The target is a bacterial polymerase beta nucleotidyltransferase domain-containing protein: MKKHINPQEKIEQITTYLKQFHPQKIILFGSRAKGYATKHSDIDIAIDLPLDFRSQRKLKEEIEKLSGLLSVDILFMHEIDDRMQQQILKEGKILYEKE

The starting design is a 94-residue minibinder: QEPPYLYKYAEKDGKYAYLFEKGDKVIALISDLPPEEVEKELVKNPDKENVYAFDPKETFEEIKKVLEKKGIKFKFKPADKLHKKFKKLYKKLQ

Predicted complex (target, then binder):
């Protein structure tokens, strides 16, 4: 077997890819941010980046290629309600923040 | 061949709304069919289908405002997991 599941490596690759779009924030949330994830758990990422539908599709398709065997869920902060935004900001781990 | 790309979906009072890409448009489909049954409807190509069509270069906020002015108020959620499920099912039926 030539490849192992390395969630941290995938999170870093995804973060590097997303930074090229100059988002305000990239936040890891869900089980991996709360410390109870397994190696097979989803990677849940919230991004503060307004995009049209076509651009969102292209971005998600590229993330799917990077993630390999891991499932990645992308939420756009401006599209979710205030309560969910506040929960993600409170419980999430900031992967990138624009200065 | 793949199923139409599903962006978002919602449920309210036994009605469902689906935002998906078909052709070069984002279609808002209002349906009685739940997610486990809707894939057939998404792949159909009836002559006068779909309640509303939008440009894929629009944002969700823009589309939501238009739908709300028409009295269509759903709490949409991401359909990423549902779309992946449809892709697997669609391949299996090919």
């Amino acid at each position: 077997m030539k490849k192992h599941i390395n969630p941290q490596e995938k999170i870093e690759q995804i973060t590097t890819y997303l930074k090229q779009f100059h988002p305000q924030k990239i936040i890891l949330f869900g089980s991996r941010a709360k410390g109870y994830a397994t190696k097979h758990s989803d990677i849940d990422i919230a991004i503060d980046l307004p995009l049209d539908f076509r651009s969102q599709r292209k971005l998600k398709e590229e993330i799917e290629k990077l993630s390999g065997l891991l499932s990645v869920d992308i939420l756009f902060m401006h599209e979710i309600d205030d309560r969910m935004q506040q929960q993600i900001l409170k419980e999430g781990k900031i992967l990138y923040e624009k200065e | 061949q793949e199923p139409p790309y599903l962006y978002k979906y919602a449920e309210k009072d036994g009605k469902y709304a689906y935002l998906f890409e078909k052709g070069d448009k984002v279609i808002a489909l209002i349906s009685d069919l739940p997610p486990e049954e809707v894939e057939k409807e998404l792949v159909k190509n009836p002559d006068k289908e779909n309640v509303y069509a939008f440009d894929p270069k629009e944002t969700f906020e823009e589309i939501k405002k238009v739908l709300e002015k028409k009295g269509i108020k759903f709490k949409f959620k991401p359909a990423d997991k549902l779309h992946k499920k449809f892709k697997k099912l669609y391949k299996k039926l090919q």

The site on the target includes an exposed aromatic ring, Phe53, followed by a basic helical face bearing Arg54, Arg57 and Lys60. Nearby are a strand carrying Asp73, Ile74 and Leu75, and a helical stretch with His78 and Glu79. All structures here are computed, and every verdict on binding comes from scoring their interfaces, not from measurement. Each mutant alters the binder and is compared with the baseline, the best design up to that point.

Start with p.Tyr7Leu. This strand tyrosine lies against the target's Phe53 and Arg57 and hydrogen-bonds to the Phe53 backbone. The mutation is expected to reduce affinity sharply, and the complex can no longer be modelled reliably. Leucine lacks both the ring and the hydroxyl, so either loss could be responsible.

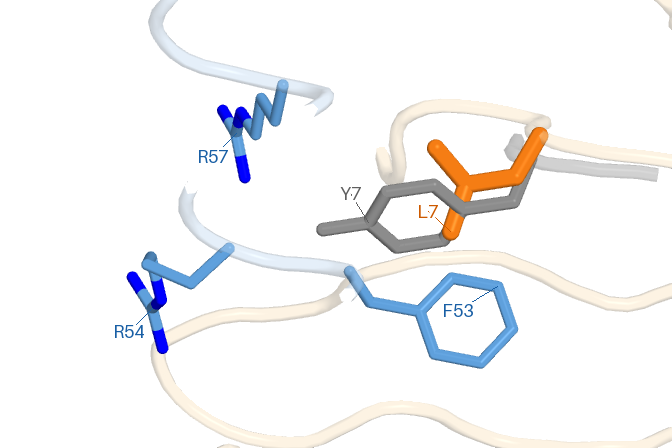
p.Tyr7Leu, laid onto the baseline pose near target Phe53, Arg54 and Arg57, with the old side chain gray, the new one orange and target residues blue. In every panel, a dashed line is a polar contact in that particular model; the description keeps to bonds found in a majority of the models.

Next door, p.Lys8Ile replaces a lysine that forms a salt bridge with the target's Glu79. It is predicted to be strongly deleterious, with no dependable binding mode. A hydrocarbon side chain presumably leaves that carboxylate without a polar partner.

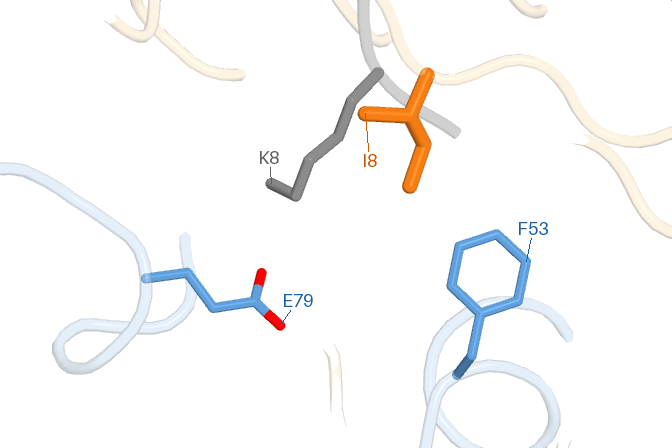
p.Lys8Ile beside target Phe53 and Glu79.

With p.Lys8Asn, the same salt bridge is given up for an amide. The change is predicted to be neutral, so the baseline stays. Asn8 hydrogen-bonds to the target's Glu79, suggesting that this position needs polarity more than positive charge.

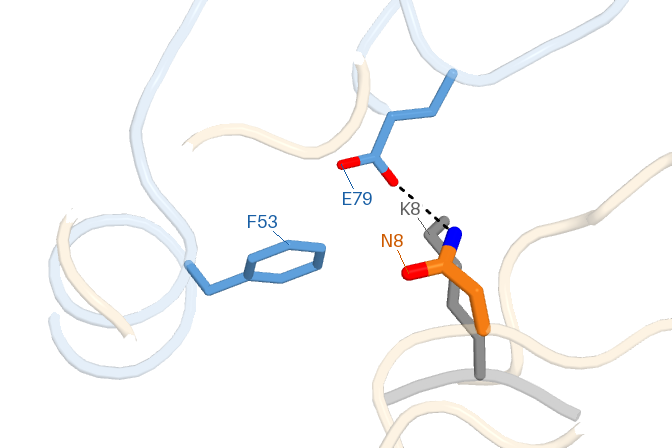
p.Lys8Asn beside target Phe53 and Glu79.

Now take p.Tyr5Asp + p.Glu21Ser + p.Glu58Gln + p.Lys84Arg. On the target, Tyr5 rests against Arg57, Glu21 pairs with Arg54 and Arg57, Glu58 bonds backbone to backbone with Phe53, and Lys84 hydrogen-bonds to Ser71. The combination is a far poorer predicted binder, and its placement is uncertain. Stripping partners from the arginines is a plausible cause, but no single mutation can be blamed.

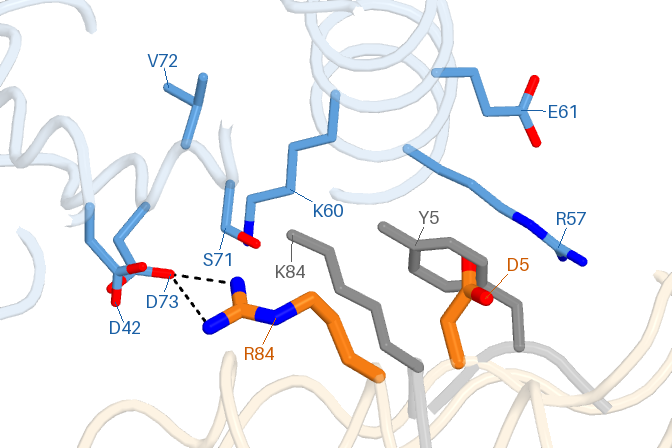
p.Lys84Arg and p.Tyr5Asp, with target residues including Arg57, Lys60, Ser71 and Asp73.

On its own, p.Glu21Gly removes the strand carboxylate that bridges the target's Arg54 and Arg57. The mutant is inferior by the score and yields no trustworthy pose. The likely cost is lost charge pairing, and glycine may also loosen the strand.

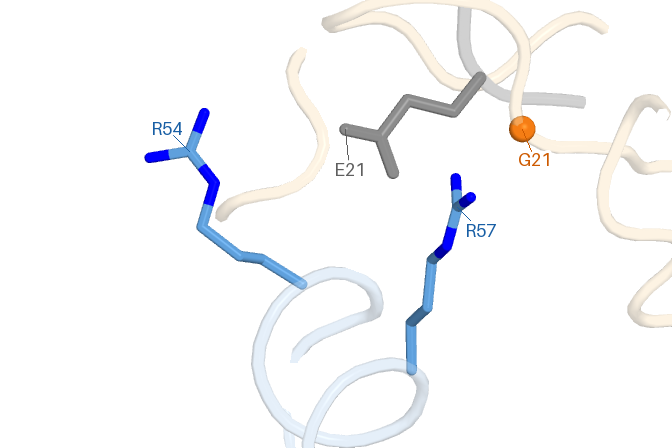
p.Glu21Gly facing target Arg54 and Arg57.

In p.Lys57Gly, the binder loses a loop lysine that only grazes the target's Asp52. This is expected to reduce affinity greatly, and the docking becomes unreliable. So slight a contact does not explain the result, though glycine might make this interface loop too flexible.

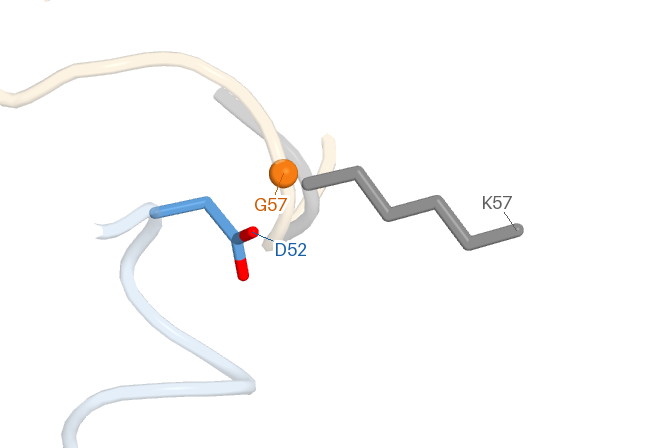
p.Lys57Gly, overlaid on the baseline pose near target Asp52.

The mutation p.Ile63Val trims a methyl group from a second-helix residue touching the target's Phe53. It is predicted to be beneficial and becomes the baseline. Valine still reaches the ring, and the binder's Asp80 gains a hydrogen bond to the backbone of target Ile74. The smaller side chain may let the surfaces settle together more comfortably.

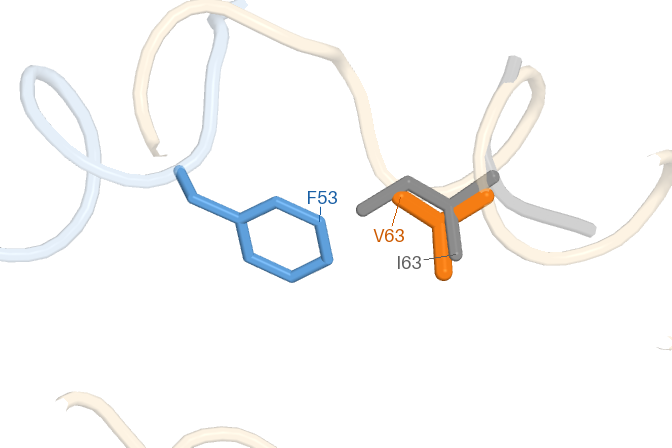
p.Ile63Val against target Phe53.

Then comes p.Tyr5Phe, which takes the hydroxyl off the strand ring lying against the target's Arg57. Predicted affinity is essentially unchanged, and the baseline keeps tyrosine. Phe5 contacts Arg57 and also the target's Lys60, so the hydroxyl appears dispensable.

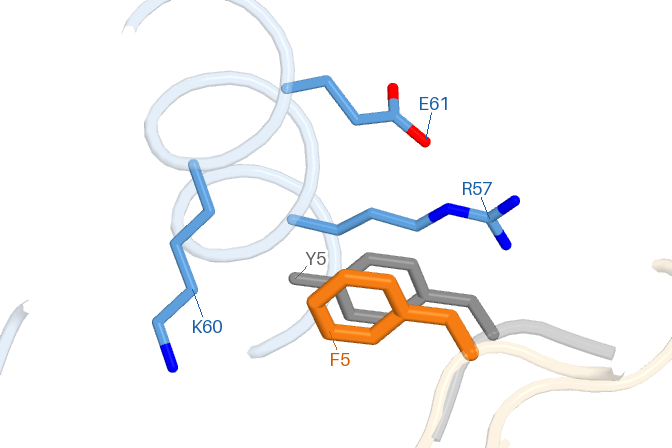
p.Tyr5Phe with target Arg57, Lys60 and Glu61.

The mutation p.Tyr16Ser affects a second-strand residue with no steady target contact. The mutant is far inferior by the score and has no convincing bound arrangement. Contacts offer no explanation, but the ring may support the binder's own fold.

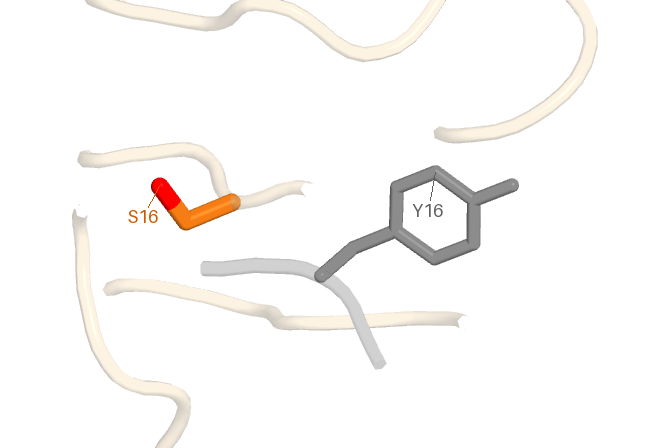
p.Tyr16Ser, overlaid on the baseline pose, with no target residue close enough to draw.

Consider p.Glu41Leu + p.Pro56Gly + p.Thr59Ser + p.Lys87Glu. Binder Glu41 has no lasting target contact, while Pro56 sits against the target's Arg54 and makes backbone hydrogen bonds to Phe53 and Arg54. Binder Thr59 brushes target residues 51 to 53, and Lys87 pairs with the target's Glu64.

Together the mutations are predicted to be strongly deleterious. Gly56 keeps the backbone bonds but loses the packing, the Glu64 salt bridge disappears, and so do hydrogen bonds to target Ile74 and Ser71. Loop flexibility and charge reversal could both contribute, but their effects cannot be separated.

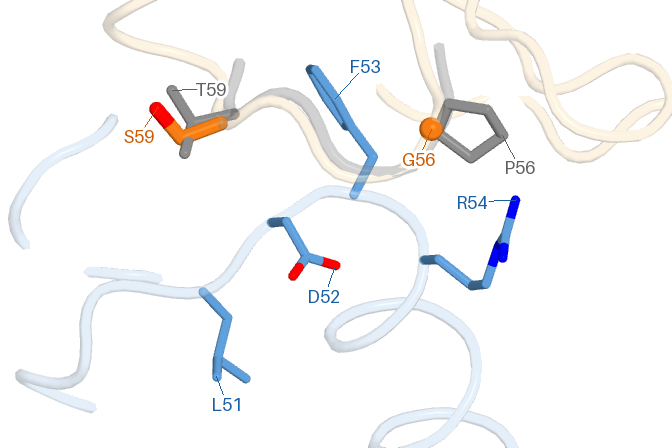
p.Pro56Gly and p.Thr59Ser along target Leu51, Asp52, Phe53 and Arg54.

With p.Glu58Leu, a hydrophobic side chain goes onto the loop residue whose backbone bonds to the target's Phe53. The score is about level, and the baseline stands. Leu58 makes the same bond, as one would expect of a main-chain contact.

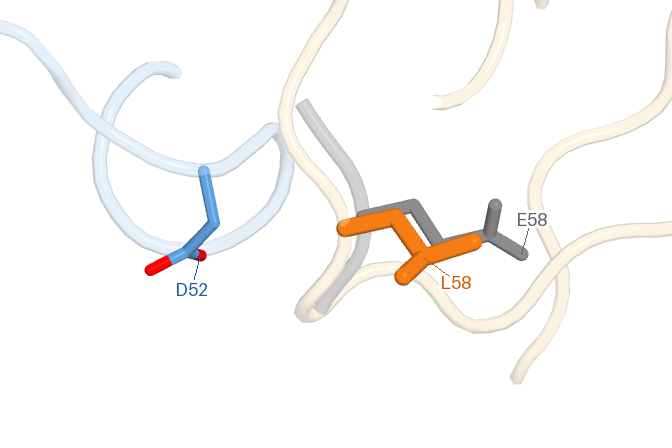
p.Glu58Leu near target Asp52.

In the third helix, p.Asp80Asn neutralizes a residue that pairs with the target's Lys60 and bonds to the Ile74 backbone, while sitting close to the like-charged Asp73. This is expected to enhance affinity and is carried forward. Asn80 keeps the Ile74 bond and hydrogen-bonds to both Lys60 and Asp73, while binder Pro78 gains contact with target Ile80. An amide both donates and accepts hydrogen bonds, which probably suits a spot between opposite charges.

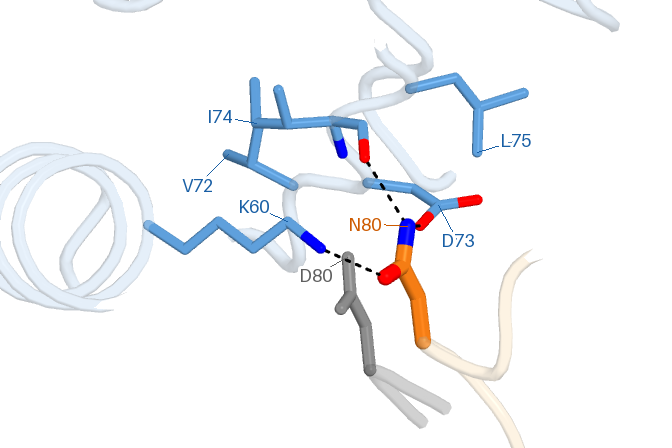
p.Asp80Asn among target Lys60, Val72, Asp73, Ile74 and Leu75.

On this baseline, p.Tyr16Ser again removes the ring that made no steady contact with the target. Once more it gives a much poorer predicted binder whose position is unresolved. The repeat fits a structural role within the binder, without proving one.

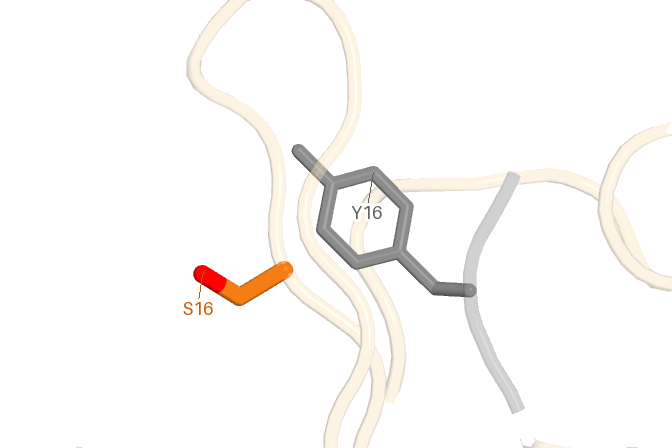
p.Tyr16Ser, laid onto the updated baseline pose, with no target residue near enough to show.

The mutation p.Pro56Lys replaces the loop proline that rests on the target's Arg54 and bonds to the Phe53 and Arg54 backbone. It is predicted to be deleterious. Lys56 preserves those contacts, but elsewhere the binder's Tyr7, Glu21 and Asn80 lose polar links to target Phe53, Arg54 and Lys60, respectively. Proline's rigidity may help keep the wider interface aligned.

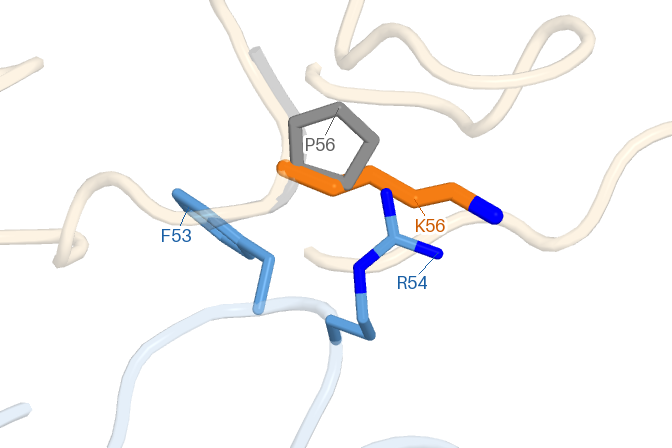
p.Pro56Lys beside target Phe53 and Arg54.

Next is p.Lys8Asn + p.Lys22Phe + p.Pro35Val + p.Glu58Leu. Binder Lys8 pairs with and lies against the target's Glu79, Glu58 bonds to the Phe53 backbone, and Lys22 and Pro35 have no steady target contact. This mutant is superior by the score, and all four mutations enter the baseline.

Asn8 hydrogen-bonds to Glu79, Leu58 keeps the backbone bond, and binder Thr59 shifts its packing from target Asp52 to Leu51. The mutations at 8 and 58 were each neutral on earlier baselines, and the other two residues still make no steady contact, so the source of the gain is unclear.

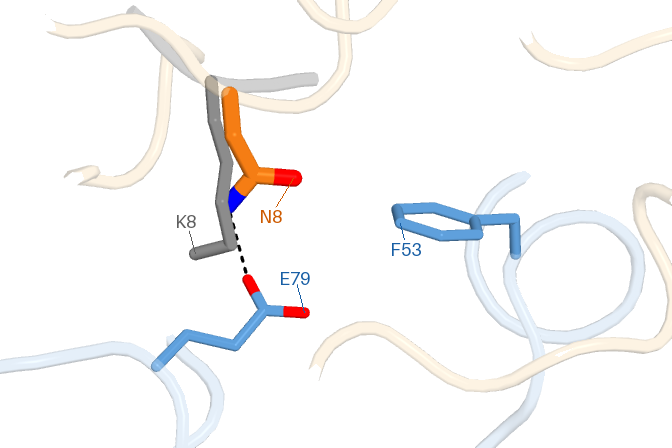
p.Lys8Asn, from the combined mutant, beside target Phe53 and Glu79.

Another combination is p.Glu21Gln + p.Phe60Lys + p.Pro78Asn + p.Asn80Arg. On the target, Glu21 pairs with Arg54 and Arg57, Phe60 touches Phe53, His78 and Glu79, Pro78 covers Leu75 and Ile80, and Asn80 bonds to Lys60, Asp73 and Ile74. A large reduction in affinity is expected, and no reliable complex emerges. Hydrophobic packing and charge matching are probably disturbed together, leaving individual contributions unknown.

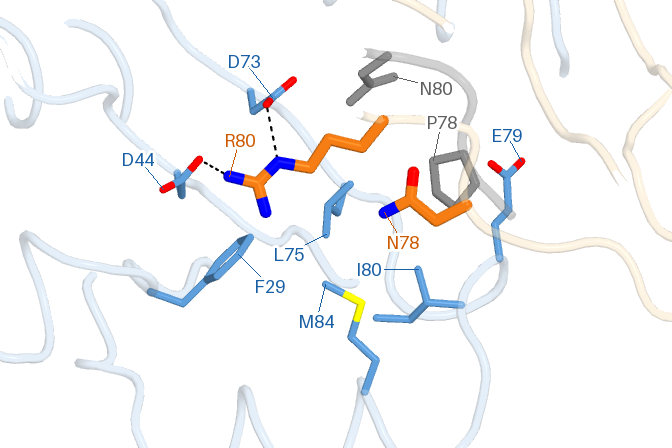
p.Asn80Arg and p.Pro78Asn, with target residues including Asp73, Leu75, Glu79 and Ile80.

The single mutation p.Phe60Arg exchanges the second-helix ring that meets the target's Phe53, His78 and Glu79. The result is a poorer predicted binder. Arg60 still touches Phe53 and Glu79 and adds hydrogen bonds to the His78 and Glu79 backbone, but binder Asn8 loses its bond to Glu79. The new polar contacts apparently do not make up for aromatic packing.

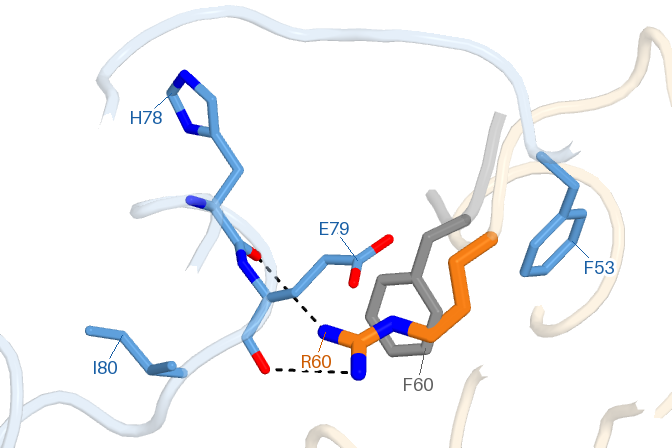
p.Phe60Arg among target Phe53, His78, Glu79 and Ile80.

With p.Tyr7Lys, a flexible cation replaces the ring that contacts the target's Phe53 and Arg57 and bonds to the Phe53 backbone. The mutant is markedly inferior by the score. Lys7 still touches Phe53 and finds target Gln56 and Glu79, but it loses the backbone bond and approaches the positive Lys60. Binder Glu21 also loses its salt bridge to Arg57. Taken with the leucine result, this suggests that tyrosine's combination of ring and hydroxyl is hard to replace.

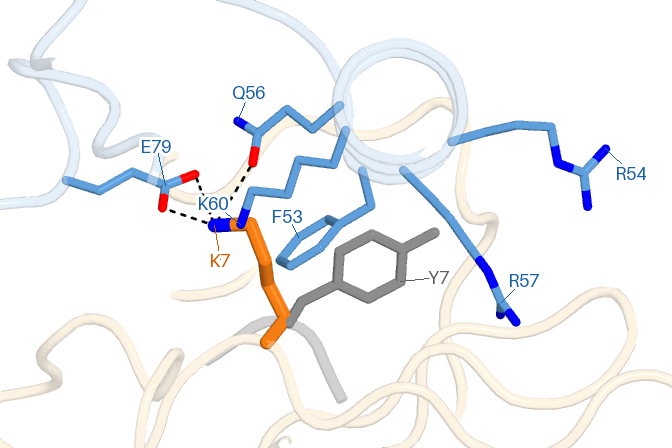
p.Tyr7Lys with target Phe53, Gln56, Arg57, Lys60 and Glu79 among the residues drawn.

In p.Glu21Tyr, an aromatic ring replaces the carboxylate paired with the target's Arg54 and Arg57. This is expected to reduce affinity, so the baseline is retained. Tyr21 lies against both arginines without balancing their charge, and the binder's Lys57 comes close to the like-charged Arg54. As with glycine, the missing negative charge is the likely problem.

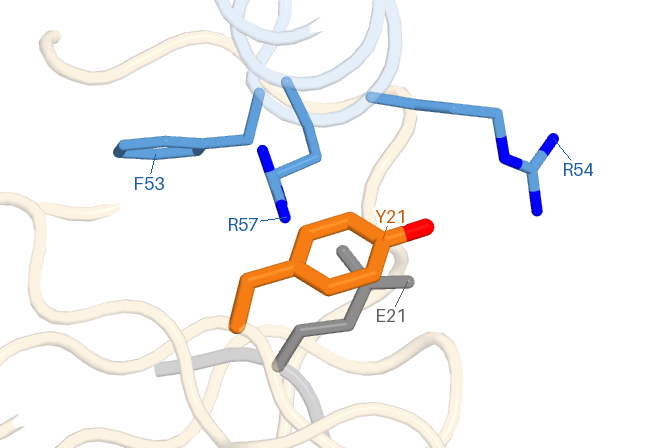
p.Glu21Tyr near target Phe53, Arg54 and Arg57.

The best design overall carries p.Lys8Asn + p.Lys22Phe + p.Pro35Val + p.Glu58Leu + p.Ile63Val + p.Asp80Asn. It is a far better predicted binder than the starting design, and its interface is modelled with confidence.

Its sequence is: QEPPYLYNYAEKDGKYAYLFEFGDKVIALISDLPVEEVEKELVKNPDKENVYAFDPKLTFEEVKKVLEKKGIKFKFKPANKLHKKFKKLYKKLQ

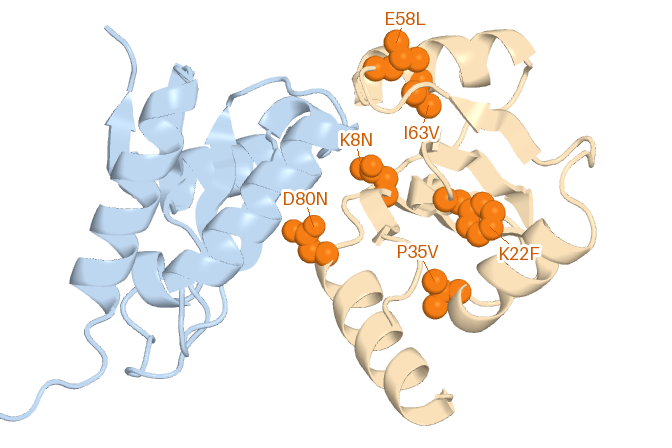
The whole final complex, with the target pale blue, the binder pale orange and the side chains that differ from the start as orange spheres.

For this target, the predictions favor enclosing Phe53 in aromatic and aliphatic side chains, here the binder's Tyr7, Val26, Phe60 and Val63, with valine preferred to isoleucine at 63. They also favor a loop that hydrogen-bonds to the backbone of target Phe53 and Arg54, with proline at binder position 56 and either glutamate or leucine at 58.

Around that core, the preferred polar groups match their surroundings. Binder position 21 is best left acidic, facing the target's Arg54 and Arg57, while either tyrosine or phenylalanine at 5 can lie against Arg57. Lysine or asparagine at binder position 8 serves the target's Glu79, and a neutral amide at 80 suits the space between its Lys60 and Asp73.

The predictions disfavor replacing the binder's rings at 7 and 60 with positive side chains, even when new hydrogen bonds form, as well as leucine at 7, isoleucine at 8 and loss of the charge at 21. They also argue against glycine at binder position 57 and serine at 16, where the original residues seem to matter despite having little or no contact with the target.